The binder covered a surface of a DUF433 domain-containing protein from Cyanobacteriota where helices, neighbouring loops and the end of the chain came together.

Target sequence: MNAKLVDSVVSIIDALDNEDYVLLQERLKNKLIQKTEGVCHGYARIRQTRVPVWTIISFLKQGANSDEILENYPMLTWLDITAAQSYYKDHQTEIDQIIAA

Starting nanobody (VHH): EVQLVESGGGLVQAGGSLRLFCAASGFTSSNYVDAWLRQAPGKRREWVADILGDGITGYADSVKDRFTISRDNAKNTVSLQMNSLKPEDTAIYFCARVHKRDARGDFYDENEYDYWGQGTQVTVSS

Here is the predicted structure of the unmutated complex.
């Protein structure tokens, strides 16, 4: 049904200059990881789920691989794990402090 | 031989206050998420409040601004101050905890917690 809409979005993306493409990438990262007052104590979470980024990173630091993590989070996908890792790369101090506390 | 033991439950009139305590013993670490959950007759256990590290707390909408969770690490106790009590607050109250390294992050779900007390009855008469 929405293939025409998706094609239009791809065309718009293809028309962006480098600065706007970087901005788009930042905006998309923020859409996949959200902070919402009253959900997950306000900590960064995956999309609209109740899964905070800090718990995913905690398991990764303990040596879990993505498949092991997904067994604990049936609502998540492999892309969600990638989004959490990307968020952590840019927000290490934030997440490390939550894990340590 | 880890153990959580609730106390402080009882009968109280609507509008009254009560303070629950949860004593933790046998635990070798203090790095836990602590919570209070409650179960009214014929209902599922529901999350009431939790405390994640010092100063980070969460509350169910039904108890927000009336209940306060706190933790005393020196005494290994977690408490729940309950003010402006209503008959619908009548339930068995349980304390529960999960080590942060084992936490999956859905602290609203009873299946999140690995350790449970036996519960203390709170009855609010109108």
């Amino acid at each position: 049904m929405n293939a025409k809409l998706v094609d239009s979005v791809v065309s718009i993306i293809d028309a962006l200059d480098n600065e706007d493409y970087v901005l788009l990438q930042e905006r998309l990262k923020n859409k996949l990881i959200q902070k919402t007052e009253g959900v997950c104590h306000g900590y960064a979470r995956i999309r609209q789920t109740r899964v905070p980024v800090w718990t995913i990173i905690s398991f990764l630091k303990q040596g879990a691989n993505s498949d092991e993590i997904l067994e604990n989070y049936p609502m998540l996908t492999w892309l969600d794990i990638t989004a959490a890792q990307s968020y952590y790369k840019d927000h290490q101090t934030e997440i490390d402090q939550i894990i340590a506390a | 031989e880890v153990q959580l033991v609730e106390s402080g439950g009882g009968l109280v009139q609507a509008g009254g206050s009560l303070r629950l305590f949860c004593a933790a013993s046998g635990f070798t670490s203090s790095n836990y998420v602590d919570a209070w959950l409650r179960q009214a007759p014929g209902k599922r256990r529901e999350w009431v409040a939790d405390i994640l590290g010092d100063g980070i707390t969460g509350y169910a909408d039904s108890v927000k601004d009336r209940f306060t969770i706190s933790r005393d690490n020196a005494k290994n106790t977690v408490s729940l101050q309950m003010n402006s009590l209503k008959p619908e607050d009548t339930a068995i109250y349980f304390c529960a905890r999960v080590h942060k390294r084992d936490a999956r992050g859905d602290f609203y779900d009873e299946n999140e917690y690995d350790y449970w007390g036996q519960g203390t009855q709170v009855t609010v008469s109108s």

On the target, helices contributed W54, T55, S58, F59, Q62, N72, I98, I99 and A100, while loops supplied G38, H41, Y43, R50, P52, Y73 and A101. Numbering ran sequentially along each chain, with no antibody scheme. All structures and rankings here were predictions, and none was checked by experiment.

In each round, a script made replacements in the best design so far, called the reference. The first reference was the starting nanobody, which could not be placed reliably on the target.

## Round 1: Y108E

Y108E, in CDR3, scored far above the start. The nanobody now had a defined pose, in which E108 formed a salt bridge with target R50. Exchanging a neutral aromatic ring for a carboxylate probably helped by giving that arginine an oppositely charged partner. This variant became the reference.

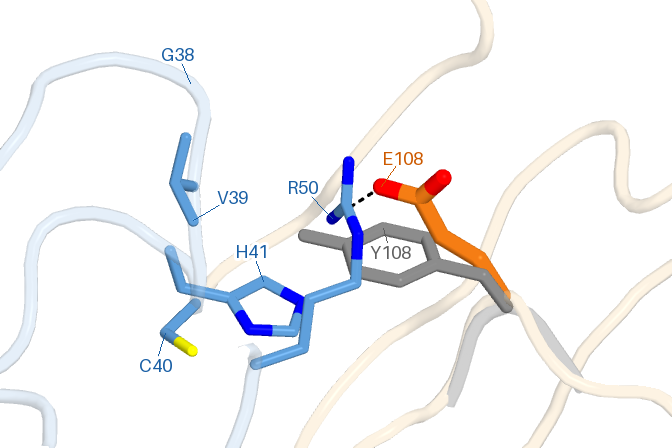
Y108E is shown with the old side chain in gray, the new one in orange, and target G38, V39, C40, H41 and R50 in blue. Dashes in these pictures mark polar contacts in a single prediction; the description keeps to bonds found in a majority of the models.

## Round 2: T57S+K100L+R101T

T57S+K100L+R101T came out far behind in the prediction, with no dependable pose. In the reference, CDR3 residue K100 lay against target W54 and hydrogen-bonded to the backbone of target I98, I99 and A101. Binder R101 contacted target Q62, while T57 in CDR2 only grazed target H41. A leucine side chain cannot donate lysine's hydrogen bonds, a plausible cost, although the replacements were not separated.

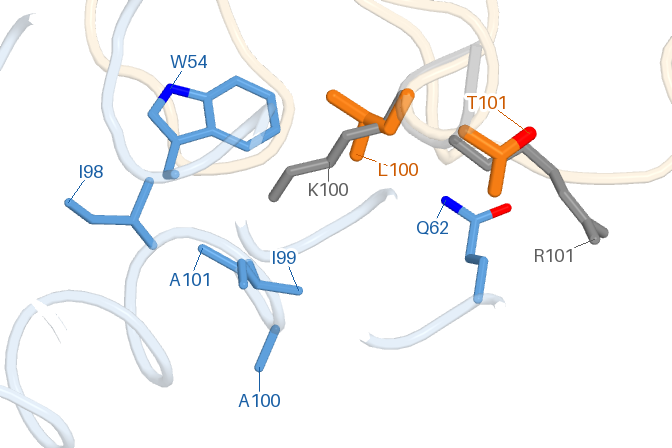
K100L and R101T are overlaid on the reference pose near target W54, Q62 and I98 to A101.

## Round 3: D50H+R101T+E108Q

The predicted effect of D50H+R101T+E108Q was strongly negative, and the placement became uncertain. Binder D50 in CDR2 had hydrogen-bonded to target H41, binder R101 had rested on target Q62, and binder E108 had paired with target R50. Glutamine keeps glutamate's shape but lacks the charge for a salt bridge. Any of the three changes could have contributed.

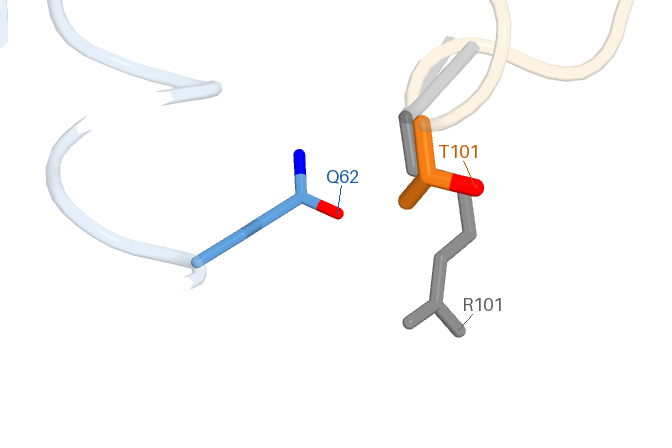
R101T is overlaid on the reference pose beside target Q62.

## Round 4: R101F

R101F alone ranked far worse than the reference. The arginine had packed against target Q62 and made a hydrogen bond to it through its own backbone. With phenylalanine, no reliable pose emerged. A rigid, nonpolar ring may have been a poor substitute for a flexible, charged chain beside a glutamine.

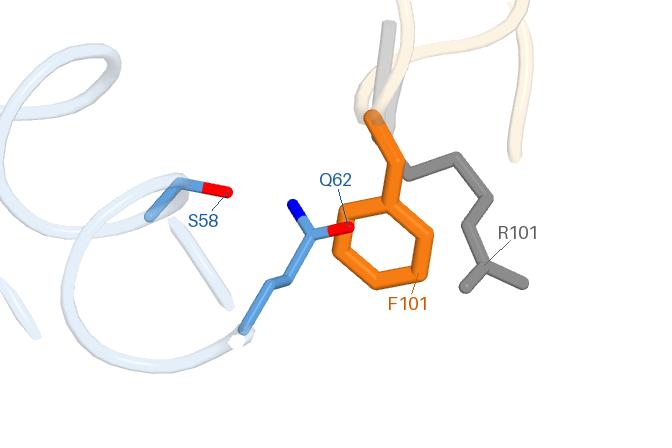
R101F is laid onto the reference pose with target S58 and Q62.

## Round 5: D54I+A103L+R104Y

D54I+A103L+R104Y was far inferior by the score, leaving the binding mode unresolved. Binder D54 in CDR2 had hydrogen-bonded to target Y43 and touched target A101. In CDR3, A103 had brushed target W54, T55, F59 and Y73, while binder R104 made backbone hydrogen bonds to target T55 and Y73 and lay along N72 and Y73. A lost polar contact or added bulk could explain the drop, but no single replacement could be blamed.

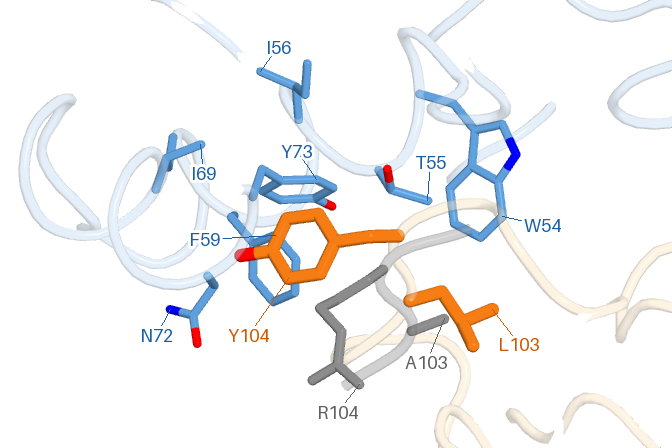
R104Y and A103L are overlaid on the reference pose among target residues including W54, T55, F59, N72 and Y73.

## Round 6: R101P

R101P scored far below the reference. The contacts with target Q62 gave way to an uncertain placement of the whole nanobody. Proline restricts the backbone and lacks arginine's reach, so it may have disturbed both the shape of CDR3 and its packing.

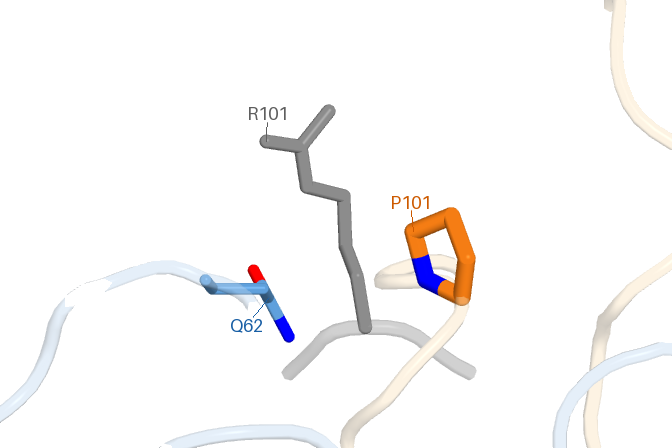
R101P is laid onto the reference pose next to target Q62.

## Round 7: H99D

H99D came out ahead in the prediction. Neither histidine nor aspartate at this CDR3 position touched the target consistently, so the contacts did not explain the gain. An indirect effect on the loop's conformation was one possibility. The reference now carried Y108E+H99D.

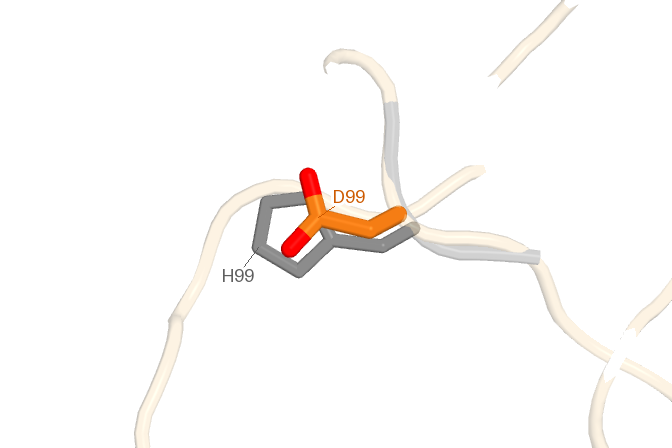
H99D is shown with no target residue close enough to be drawn.

## Round 8: I56L+R101N+D106T

I56L+R101N+D106T ranked much worse and yielded no trustworthy pose. Binder I56 in CDR2 had packed against target H41 and Y43, and in CDR3, R101 and D106 had met target Q62 and R50, respectively. The replacements altered a hydrophobic shape, shortened the arginine position and removed a negative charge beside target R50. Their individual costs remained unknown.

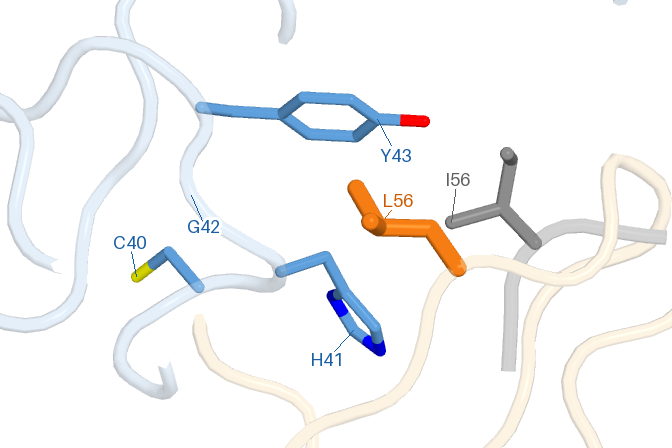
I56L is shown with target C40, H41, G42 and Y43.

## Round 9: S30R+K100L+R101L

For S30R+K100L+R101L, the predicted effect was large and negative. Binder S30 in CDR1 had no lasting contact, whereas binder K100 had linked target W54 to the target's C-terminal backbone, and binder R101 had engaged target Q62. The variant could not be placed with confidence. Losing two long, basic side chains was a plausible cause, as in round 2, though S30R could not be excluded.

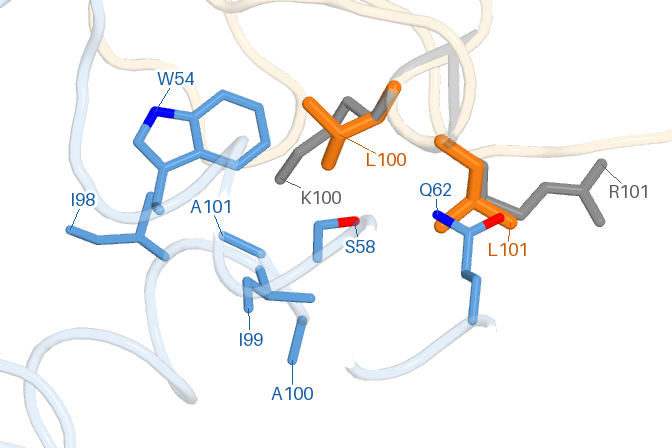
K100L and R101L are overlaid on the reference pose near target W54, S58, Q62 and I98 to A101.

## Round 10: R101I

R101I was inferior by the score. Isoleucine preserved the pose and the backbone hydrogen bond to target Q62, but lost the packing against that residue. This suggested that the arginine side chain contributed something beyond the main-chain bond, perhaps through its length.

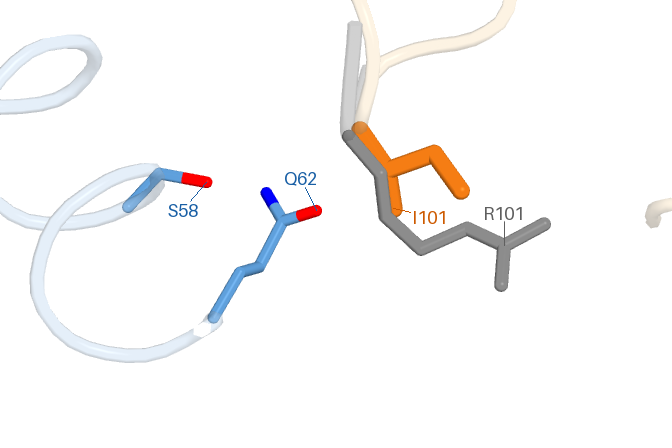
R101I is shown beside target S58 and Q62.

## Round 11: D50T

D50T fell far behind in the prediction. The CDR2 aspartate had formed a hydrogen bond with target H41, and the threonine variant had no settled pose. Threonine can also make hydrogen bonds, but its neutral hydroxyl sits closer to the backbone, so the carboxylate's charge or reach probably mattered.

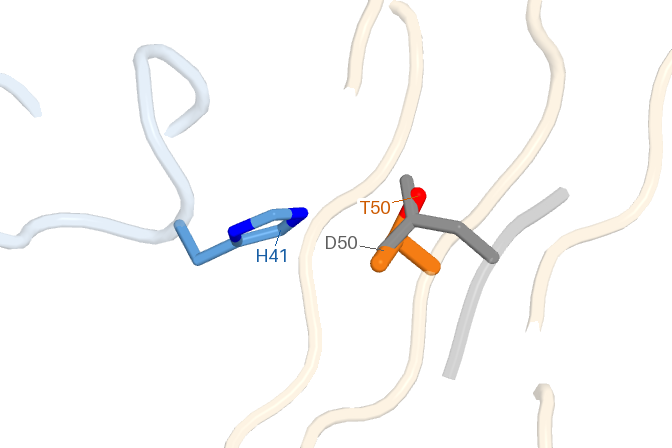
D50T is shown with target H41.

## Round 12: D54E

D54E scored far below the reference. At this stage, binder D54 only packed against target A101, yet lengthening it by one methylene left the pose in doubt. Because the charge was unchanged, size or local CDR2 geometry seemed more likely to matter. That modest contact did not account for so large a loss.

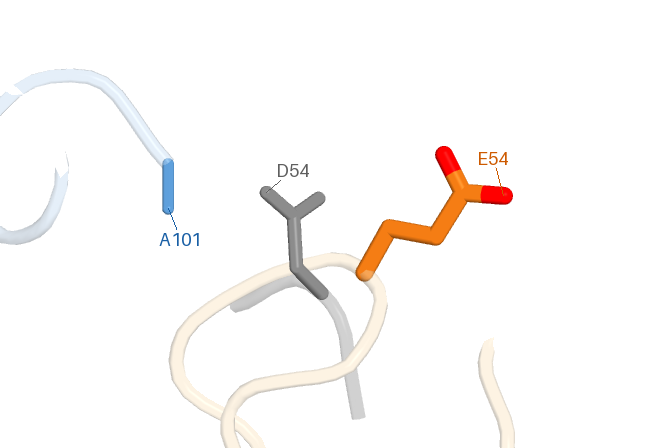
D54E is shown next to target A101.

## Round 13: R104F

R104F ranked worse than the reference. Phenylalanine retained the backbone hydrogen bonds to target T55 and Y73 and the packing against target N72 and Y73, and it also reached target F59. The contacts therefore offered no clear reason for the decline. Arginine's charge or flexibility may have been worth more than the added aromatic contact.

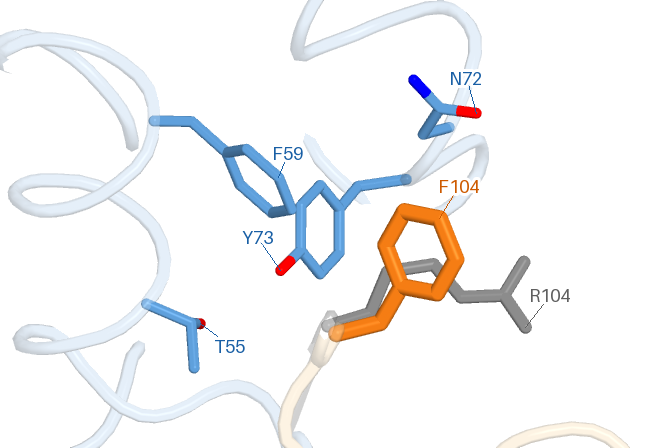
R104F is shown among target T55, F59, N72 and Y73.

## Round 14: F107Y

F107Y had a strongly negative predicted effect. The CDR3 phenylalanine had rested against target H41 and W54, whereas tyrosine gave no reliable complex. The only addition was a hydroxyl, which may have lacked either room or a hydrogen-bonding partner near those rings.

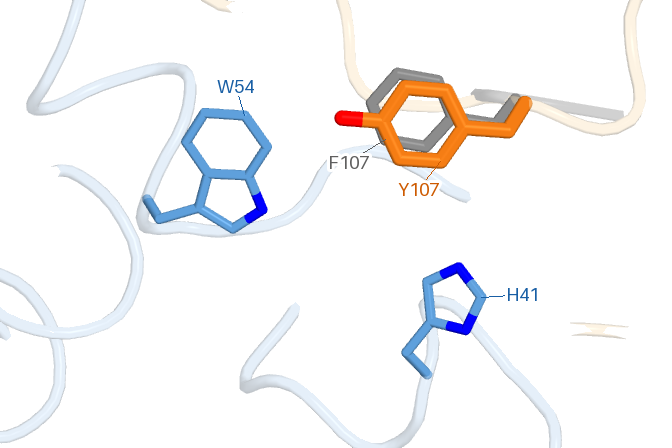
F107Y is shown with target H41 and W54.

## Round 15: A103E

A103E was far inferior by the score. The alanine had made only glancing contacts with target W54, T55, F59 and Y73, and glutamate left the placement unresolved. Those light contacts need not have meant spare room: a larger, charged side chain probably suited this mostly aromatic patch poorly.

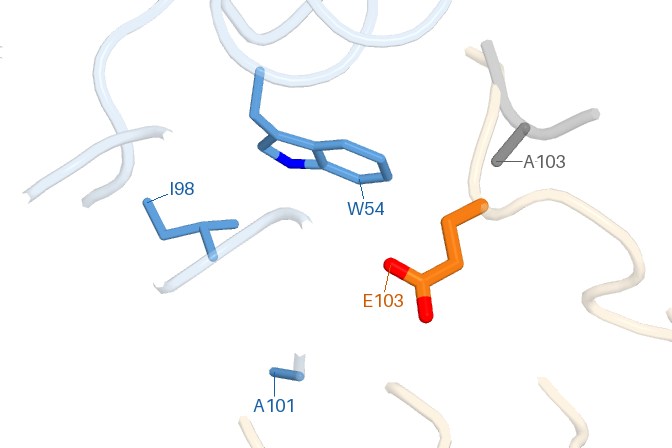
A103E is shown near target W54, I98 and A101.

## Round 16: S29P+N31R+D102H

S29P+N31R+D102H was superior by the score and became the reference. In CDR1, N31 had only skimmed target I99, A100 and A101, whereas R31 packed against target A100 and hydrogen-bonded to its backbone. Binder position 29 still had no steady contact, and position 102 in CDR3 still just grazed target F59. Elsewhere, binder D54 lost its contact with target A101. Arginine's longer reach offered the most visible explanation, but no variant isolated it.

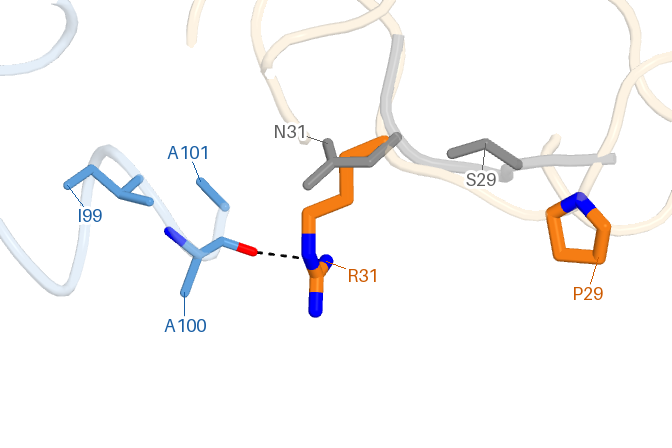
N31R and S29P are shown with target I99, A100 and A101.

## Round 17: R101H

R101H came out far behind the new reference in the prediction. Histidine kept both the backbone hydrogen bond and the packing with target Q62, but binder L52 in CDR2 lost its contacts with target Y43 and W54. The replacement may have shifted how the nanobody sat, at a cost to another loop.

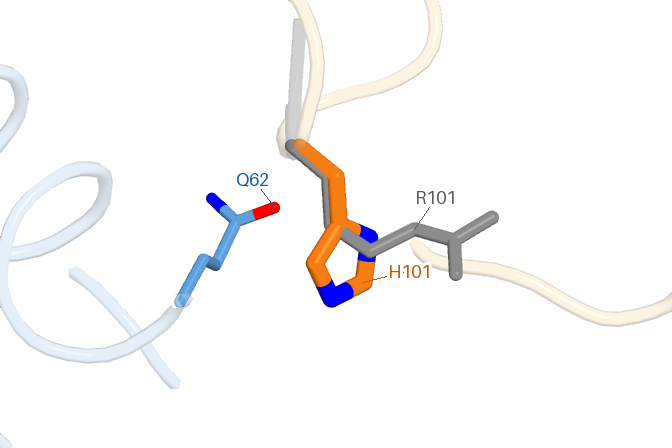
R101H is shown beside target Q62.

## The resulting design and its interface

The best design of the series came from round 16 and carried S29P+N31R+H99D+D102H+Y108E. It ranked far better than the start, although its interface was predicted with only moderate confidence.

Final sequence: EVQLVESGGGLVQAGGSLRLFCAASGFTPSRYVDAWLRQAPGKRREWVADILGDGITGYADSVKDRFTISRDNAKNTVSLQMNSLKPEDTAIYFCARVDKRHARGDFEDENEYDYWGQGTQVTVSS

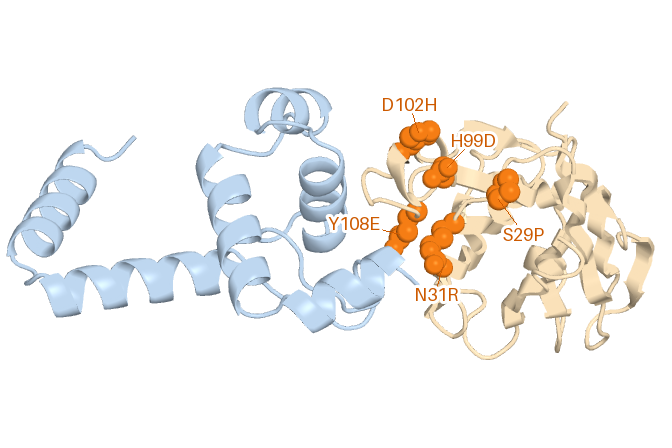
The whole final complex is shown with the target in pale blue, the binder in pale orange, and the side chains that differ from the start as orange spheres.

The predictions favored an interface carried mainly by CDR3. Acidic binder residues D106 and E108 met target R50, with the glutamate forming the salt bridge. Long, basic side chains suited binder position 100, between target W54 and the C-terminal backbone, position 101, at target Q62, and position 104, at target Y73. The aromatic part of the target was best matched by a small alanine at binder position 103 and a phenylalanine at 107.

In CDR2, the favored design offered an aspartate at position 50 to target H41, and hydrophobic L52 and I56 to target H41 and Y43. In CDR1, R31 reached the backbone of target A100. Support for binder R31, I56, K100 and D106 came only from contacts and combined replacements, and for L52 from contacts alone. Aspartate was also preferred at binder positions 54 and 99, despite having no steady contact in the final model.

The changes to avoid, by these predictions, were replacing binder R101, removing the carboxylate at binder position 50 or 108, putting a large, charged residue at 103, or making 104 aromatic. Even the conservative D54E and F107Y were strongly disfavored, suggesting that this surface called for the exact shape of a side chain as well as its chemical class.